# Shaping a small binder against a viral single-stranded DNA-binding protein

The starting design was an 86-residue minibinder that laid its first helix across the β-strands of the target, a single-stranded DNA-binding protein from a viral metagenome.

Target sequence: MDKRHPIPANFTPRSHVRLSGIVKARGNAEFAPLTRQKVCRVELEVGDLDVNVMACGDLADNLACLLSGSLVRITGPLNILRWETGDGTIHERVGISVEELHVEQQT

Starting binder sequence: MNKNIQIIAWINFLISQIVDEADGDVSIEEKEKKDYYQVTISFDKDVASDYEGLVKMFKAGDEDVDADAEVEGNIVTITIKIKKQQ

Co-folded model of the target and the binder:
């Protein structure tokens, strides 16, 4: 929250998180045609927040196997998308690229 | 293992979120080049009026990612290049 450290022009900041959440809806593992890798996106319910989680390759298959209501723990870099539409509306999306996936409870 | 593939998947997701909220057309072109993957999106600036912030956000994800925006009239074009591994 505190932005008192200016970021040098060539610096790429990374946030790495570990969190647990409940799978909202089962995802699908699909091939990305540009890279020919499987990808899967699901939303996790983390408290009052919805967090997007994406995985590639074998992790995408593992993520896509999780049923709605499953409790999972993930780790990986945090990404924040923020943009403003012409009417002044601010849109925000938060997502994590999966590096590790552990199923804690499956329904 | 292939972190650039994860970066591309994340970029495609981010673009899809913008498209889902758009009232106008978003043009998307994807190309594989020899040393990098290229994603180009074009849209009326009403889709994302703070497009320079999007460029910085795409670049902040990884040092292997470059992005630049060009504006012609009301049309913004962002070109994103993702360096290939090896």
């Amino acid at each position: 929250m505190d932005k008192r450290h200016p970021i040098p022009a060539n610096f790429t900041p990374r946030s790495h998180v570990r969190l647990s959440g409940i799978v909202k809806a089962r995802g699908n593992a699909e091939f990305a045609p540009l890279t020919r890798q499987k990808v899967c996106r699901v939303e996790l319910e983390v408290g009052d927040l919805d967090v997007n989680v994406m995985a590639c390759g074998d992790l995408a298959d593992n993520l896509a196997c999780l049923l709605s209501g499953s409790l999972v723990r993930i780790t990986g870099p945090l990404n924040i998308l923020r943009w403003e539409t012409g009417d002044g509306t601010i849109h925000e999306r938060v997502g994590i690229s999966v590096e590790e996936l552990h199923v804690e409870q499956q329904t | 293992m292939n972190k650039n593939i994860q970066i591309i998947a994340w970029i495609n997701f981010l673009i899809s979120q913008i498209v889902d909220e758009a009232d106008g057309d978003v043009s998307i072109e994807e190309k594989e080049k020899k040393d990098y993957y290229q994603v180009t999106i074009s849209f009326d600036k009403d889709v994302a009026s703070d497009y320079e912030g999007l460029v910085k956000m795409f670049k902040a994800g990884d040092e292997d990612v470059d992005a630049d925006a060009e504006v012609e009239g009301n049309i913004v074009t962002i070109t994103i290049k993702i360096k290939k591994q090896q």

All structures and outcomes here came from a structural model, and remain plausible but untested predictions.

Along the first helix, binder I5 and I8 lay near target T35, binder W10 and F13 rested on target M54, and binder I18 and E21 reached target W83. A binder loop containing D46, S49 and D50 ran beside target residues 83–86, while the second helix brought L54 and M57 against target W83 and L81, respectively. Each design below was compared with the working design, the highest-ranked sequence at that point.

## E21F

The E21F design ranked lower and was set aside. In the first helix, E21 had touched target W83 and H91 and formed a salt bridge with target R93. With phenylalanine, the model could not place the binder reliably. An aromatic ring apparently did not compensate for losing a carboxylate beside the arginine.

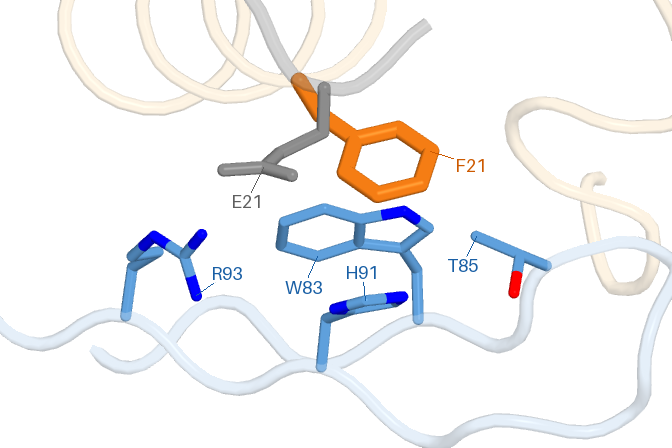
The E21F swap near target W83, H91 and R93, with the old side chain gray, the new one orange and target residues blue. These views use one predicted model apiece and draw its polar contacts as dashes; some don't hold up in repeat predictions, and the text doesn't count them.

## V47I

V47I was inferior by the score, so valine stayed. Both residues at this loop position only grazed target W83, E84 and T85. Farther away, binder I5 lost contact with target T35 and binder Q6 with target C56. The local contacts did not explain the decline.

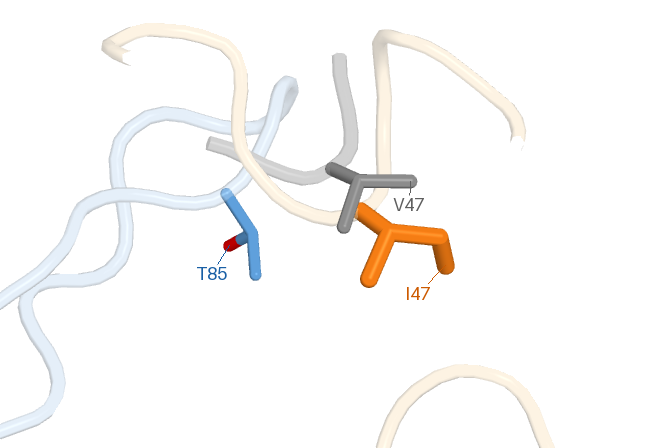
The V47I swap beside target T85.

## D50N

D50N was predicted to be damaging and was dropped. Like aspartate, asparagine at this loop position touched target W83 and E84 and hydrogen-bonded to the E84 backbone. It also removed a negative charge near E84, but binder Q6 and A9 lost contact with target C56 and V39. Relieving an apparent repulsion was not enough to improve the design.

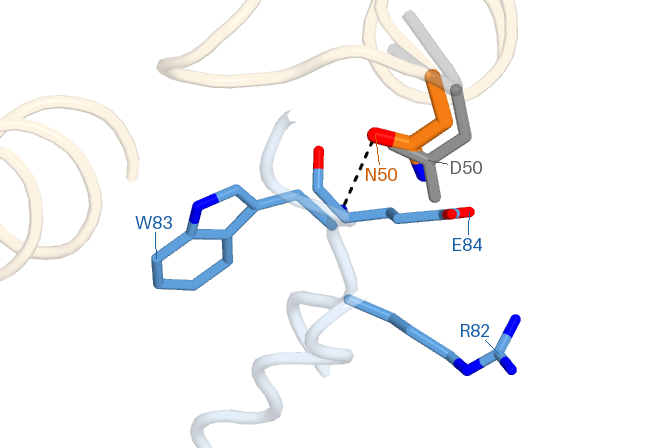
The D50N swap beside target R82, W83 and E84.

## E30L

The E30L design ranked far lower and was discarded. E30, in the binder's first strand, had rested against target L34. Leucine might seem a natural partner, yet no dependable binding arrangement emerged. That contact alone did not explain why glutamate was preferred.

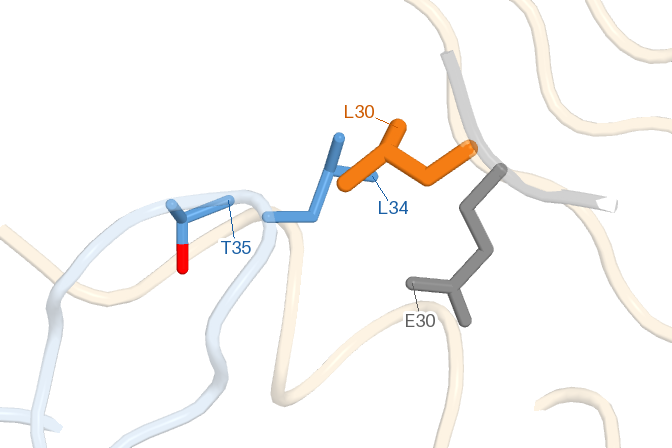
The E30L variant laid onto the earlier design's pose, near target L34 and T35.

## S49K

S49K was predicted to be advantageous and entered the working design. Serine in this loop had hydrogen-bonded to the backbone of target E84 and T85. Lysine kept the backbone-to-backbone bond with E84, lay against both residues and formed a salt bridge with E84. Binder E32 also paired with target R36. Added contact surface, charge pairing or both could have helped.

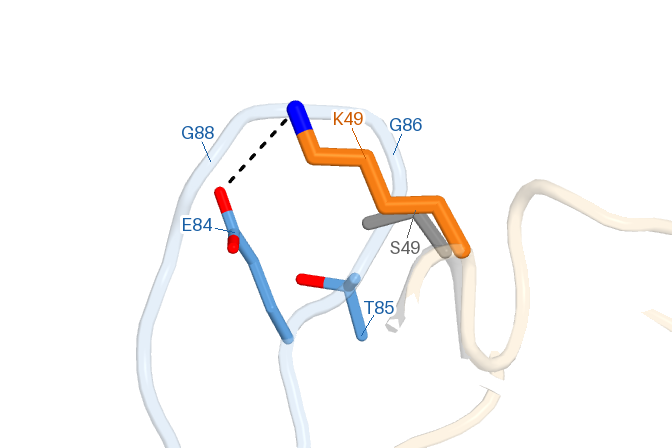
The S49K swap among target E84, T85, G86 and G88.

## D46K

With D46K the design ranked higher again, and the swap was kept. The backbone hydrogen bond from this loop position to target G86 persisted, while binder W10 regained target M54 and binder K49 reached G86. Lysine made no new contact of its own. Removing an acid near an acidic stretch of the target may have helped the loop settle.

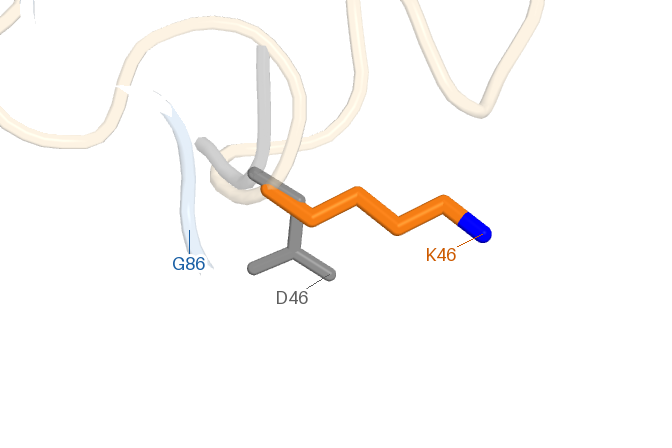
The D46K swap beside target G86.

## A9L + L14N + M57F

This triple swap was superior by the score and became the working design. The binder shifted on the target. In the first helix, A9 had touched target V39 and M54, whereas the longer L9 reached T35, Q37 and C56. L14 had rested on target L81, whereas N14 hydrogen-bonded to target N79. In the second helix, F57 kept methionine's contact with L81 and added N79.

Binder W10 also traded its packing against target M54, N79 and G95 for a hydrogen bond to N79. The larger nonpolar side chains and the new amide plausibly suited the shifted position together, but this comparison could not divide the credit.

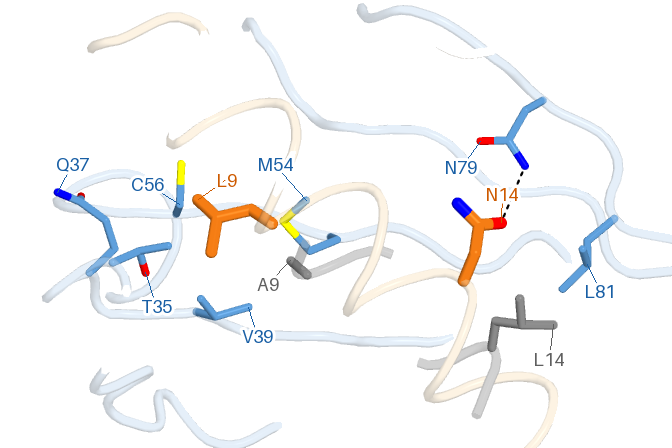
The A9L and L14N swaps, with target T35, Q37, C56, N79 and L81 among the residues drawn.

## N14L

The N14L design ranked far lower, so asparagine remained. Leucine returned to target L81 and gave up the hydrogen bond to N79. Binder L9 moved from target T35 and Q37 to V39, and binder W10 again lay against target M54 and N79. This partial return to the earlier contacts suggested that N14 helped position the helix when L9 and F57 were present.

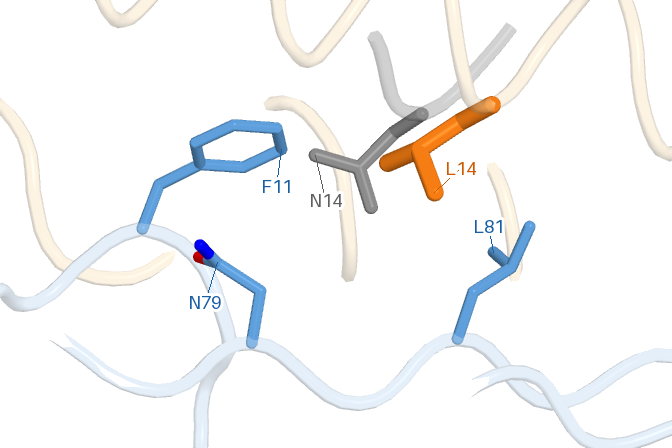
The N14L swap near target F11, N79 and L81.

## I18V

I18V was predicted to be tolerated, but without a gain it was not adopted. The shorter first-helix side chain kept target W83 and lost L81. The hydrogen bonds from binder W10 and N14 to target N79 also disappeared, so those bonds alone were unlikely to explain the value of N14.

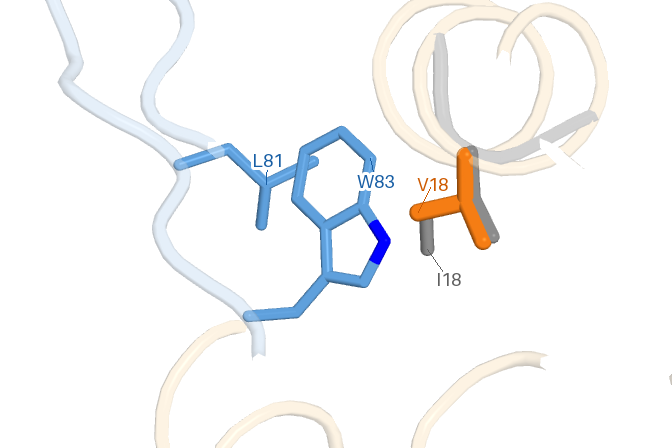
The I18V swap beside target L81 and W83.

## K49E

Reversing the loop charge with K49E left the ranking about level, and lysine was retained. Glutamate lost the salt bridge and packing with target E84 but kept the backbone bond to it and the contact with G86. Binder F57 gained target N10. The salt bridge thus seemed dispensable, and the earlier gain over serine may have owed more to side-chain length than to charge.

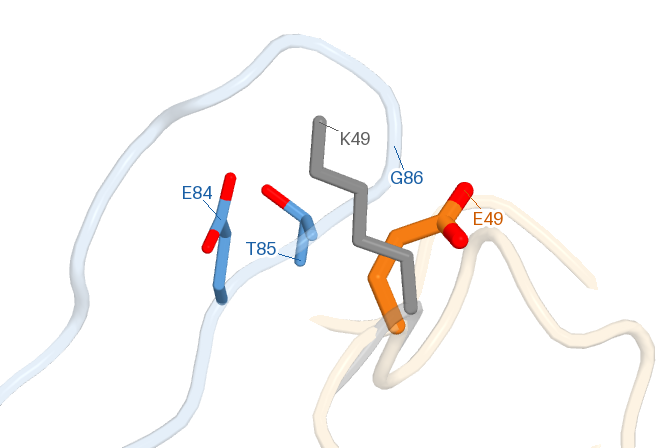
The K49E swap beside target E84, T85 and G86.

## F13Q + E21D + E30Q

These swaps together were far inferior by the score and were rejected. F13 had covered target R41, N52, V53, M54 and G95, E21 had paired with target R93, and binder E30 had touched target L34. The variant had no trustworthy placement. Losing the ring, shortening one acid or neutralizing the other could each have contributed.

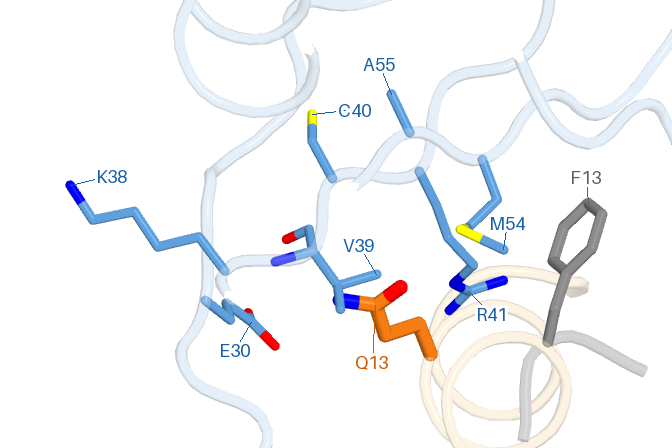
The F13Q swap, with the variant laid onto the earlier design's pose near target V39, R41 and M54.

## F13L + K46I + F57I

This design ranked lower and was not carried forward. L13 kept target N52, M54 and G95 and added I96, but lost R41 and V53. I46 preserved the backbone bond to target G86, while I57 kept target L81 and exchanged N79 for N10. Binder L9 moved away from target T35 and Q37. Smaller side chains may have supported the helices less well than the rings had, though no swap was isolated.

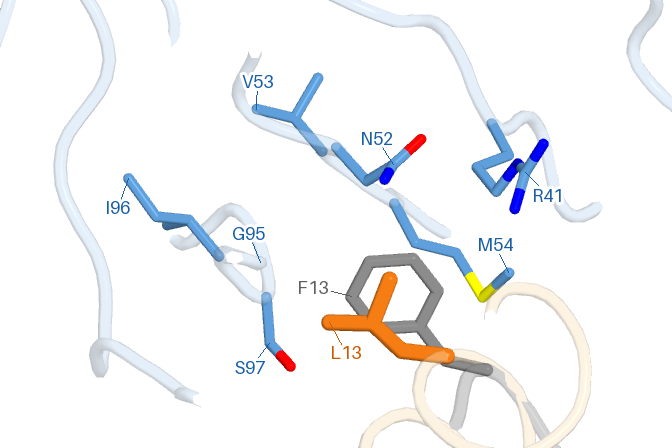
The F13L swap, with target R41, N52, M54, G95 and I96 among the residues drawn.

## S16M + A48L + L54S

The model predicted this combination to be severely damaging, and it was abandoned. S16, in the first helix, had hydrogen-bonded to target R41. Binder A48 in the loop and L54 in the second helix had only brushed the region around target W83. The new complex was too uncertain for its contacts to be interpreted.

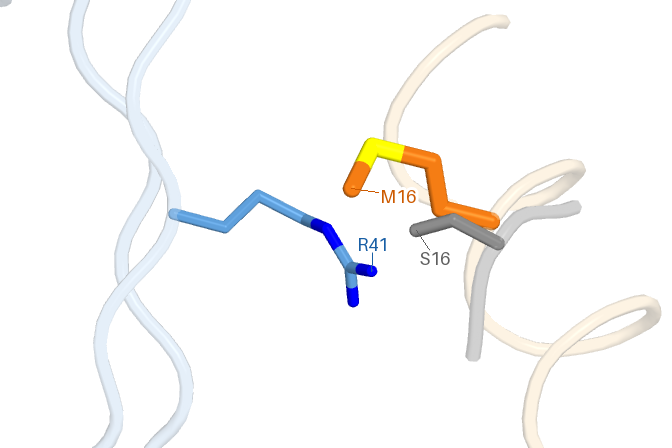
The S16M swap, with the variant laid onto the earlier design's pose beside target R41.

## S16M

Alone, S16M ranked about the same as the working design, which kept its serine. Methionine still touched target R41 without the hydrogen bond, and binder E21 lost target H91. The preceding decline therefore probably involved A48L, L54S or their combination with S16M. One possibility was that L54 supported the binder's own fold.

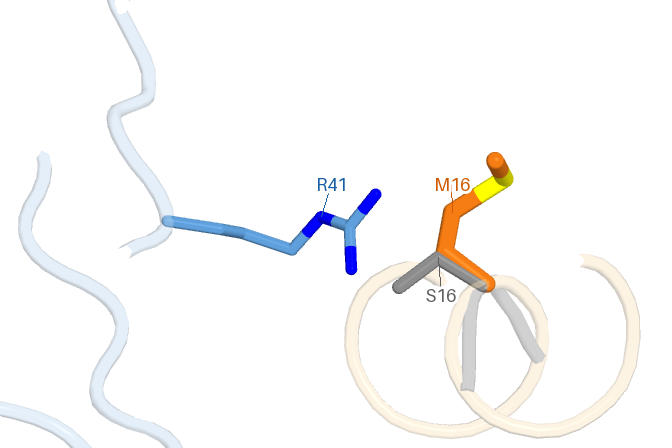
The S16M swap beside target R41.

## L9A + N14L + A60N

This design ranked far lower and was also discarded. A9 fell back from target T35, Q37 and C56 onto V39 and M54, and L14 exchanged the bond to target N79 for contact with L81. In the second helix, N60 just skimmed target T12 and R14, where alanine had made no lasting contact. N14L alone had caused a large decline, so the other swaps could not be blamed individually.

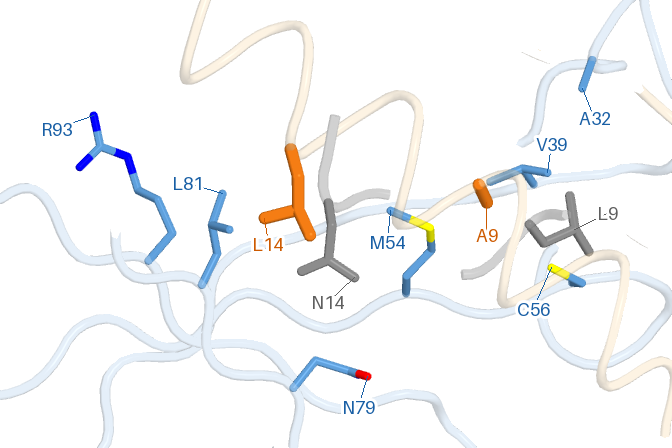
The L9A and N14L swaps, with target V39, M54, N79 and L81 among the residues drawn.

## I18H

I18H was predicted to be strongly damaging, and isoleucine stayed. I18 had nestled against target L81 and W83, but with histidine the model found no convincing placement. Since valine had been tolerated, this patch seemed to accept a smaller aliphatic group more readily than a polar ring.

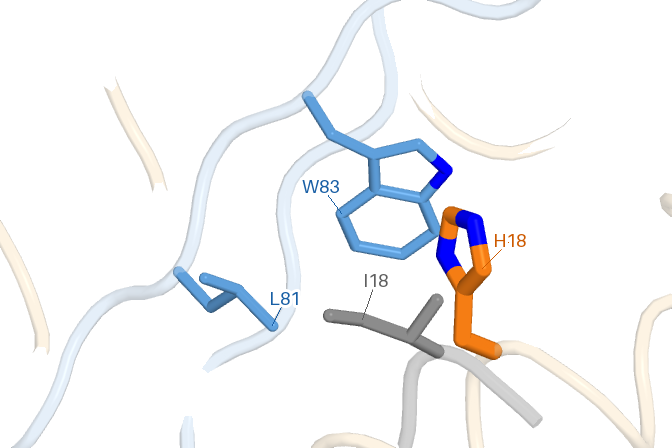
The I18H swap beside target L81 and W83.

## Q17I

Q17I was essentially neutral by the score and was not adopted. In the first helix, glutamine had hydrogen-bonded to target N52 and touched R93. Isoleucine lost the bond but still touched both residues and added target L81 and W83. Extra nonpolar contact may have offset the polar loss.

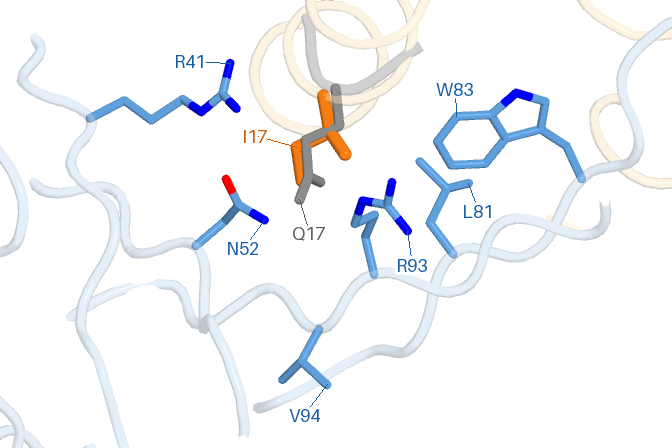
The Q17I swap, with target N52, L81, W83 and R93 among the residues drawn.

## F13R

The F13R design ranked far lower, leaving the working design unchanged. The binder shifted, and arginine kept only target M54 from phenylalanine's broad footprint. Binder Q17 lost its hydrogen bond to target N52, and binder D20 its salt bridge with target R41. A flexible positive side chain probably suited neither the partly nonpolar patch nor the neighboring R41.

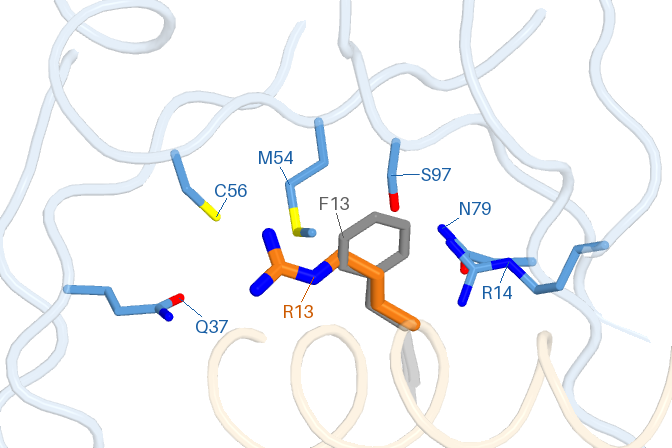
The F13R swap, with the old binder laid onto the new pose and target Q37, M54 and N79 among the residues drawn.

## The final design

The best design overall carried A9L + L14N + D46K + S49K + M57F. It ranked far higher than the start, and its interface was predicted with confidence.

Final binder sequence: MNKNIQIILWINFNISQIVDEADGDVSIEEKEKKDYYQVTISFDKKVAKDYEGLVKFFKAGDEDVDADAEVEGNIVTITIKIKKQQ

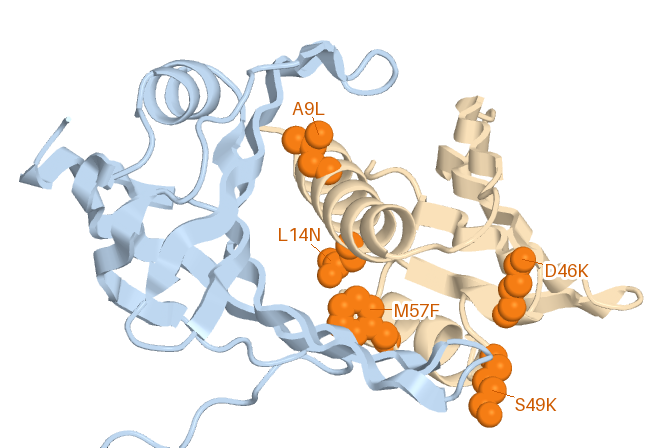
The final complex, with the target pale blue, the binder pale orange and side chains that differ from the start as orange spheres.

## What this target wants from a binder

The predictions favored a helix across the target's strands, with phenylalanine at binder position 13 over target M54, an aliphatic residue at 18 against target L81 and W83, and glutamate at 21 beside target R93. Asparagine at 14, facing target N79, was strongly preferred to leucine in the company of L9 and F57, whose separate contributions remained unresolved. Binder positions 16 and 17 accepted either polar or nonpolar residues.

The predictions also favored a loop making backbone hydrogen bonds to target E84 and G86, with lysine over aspartate at binder position 46, a long side chain of either charge at 49, and valine and aspartate retained at 47 and 50. They argued against arginine at 13, histidine at 18, phenylalanine at 21 and leucine in place of the binder's E30.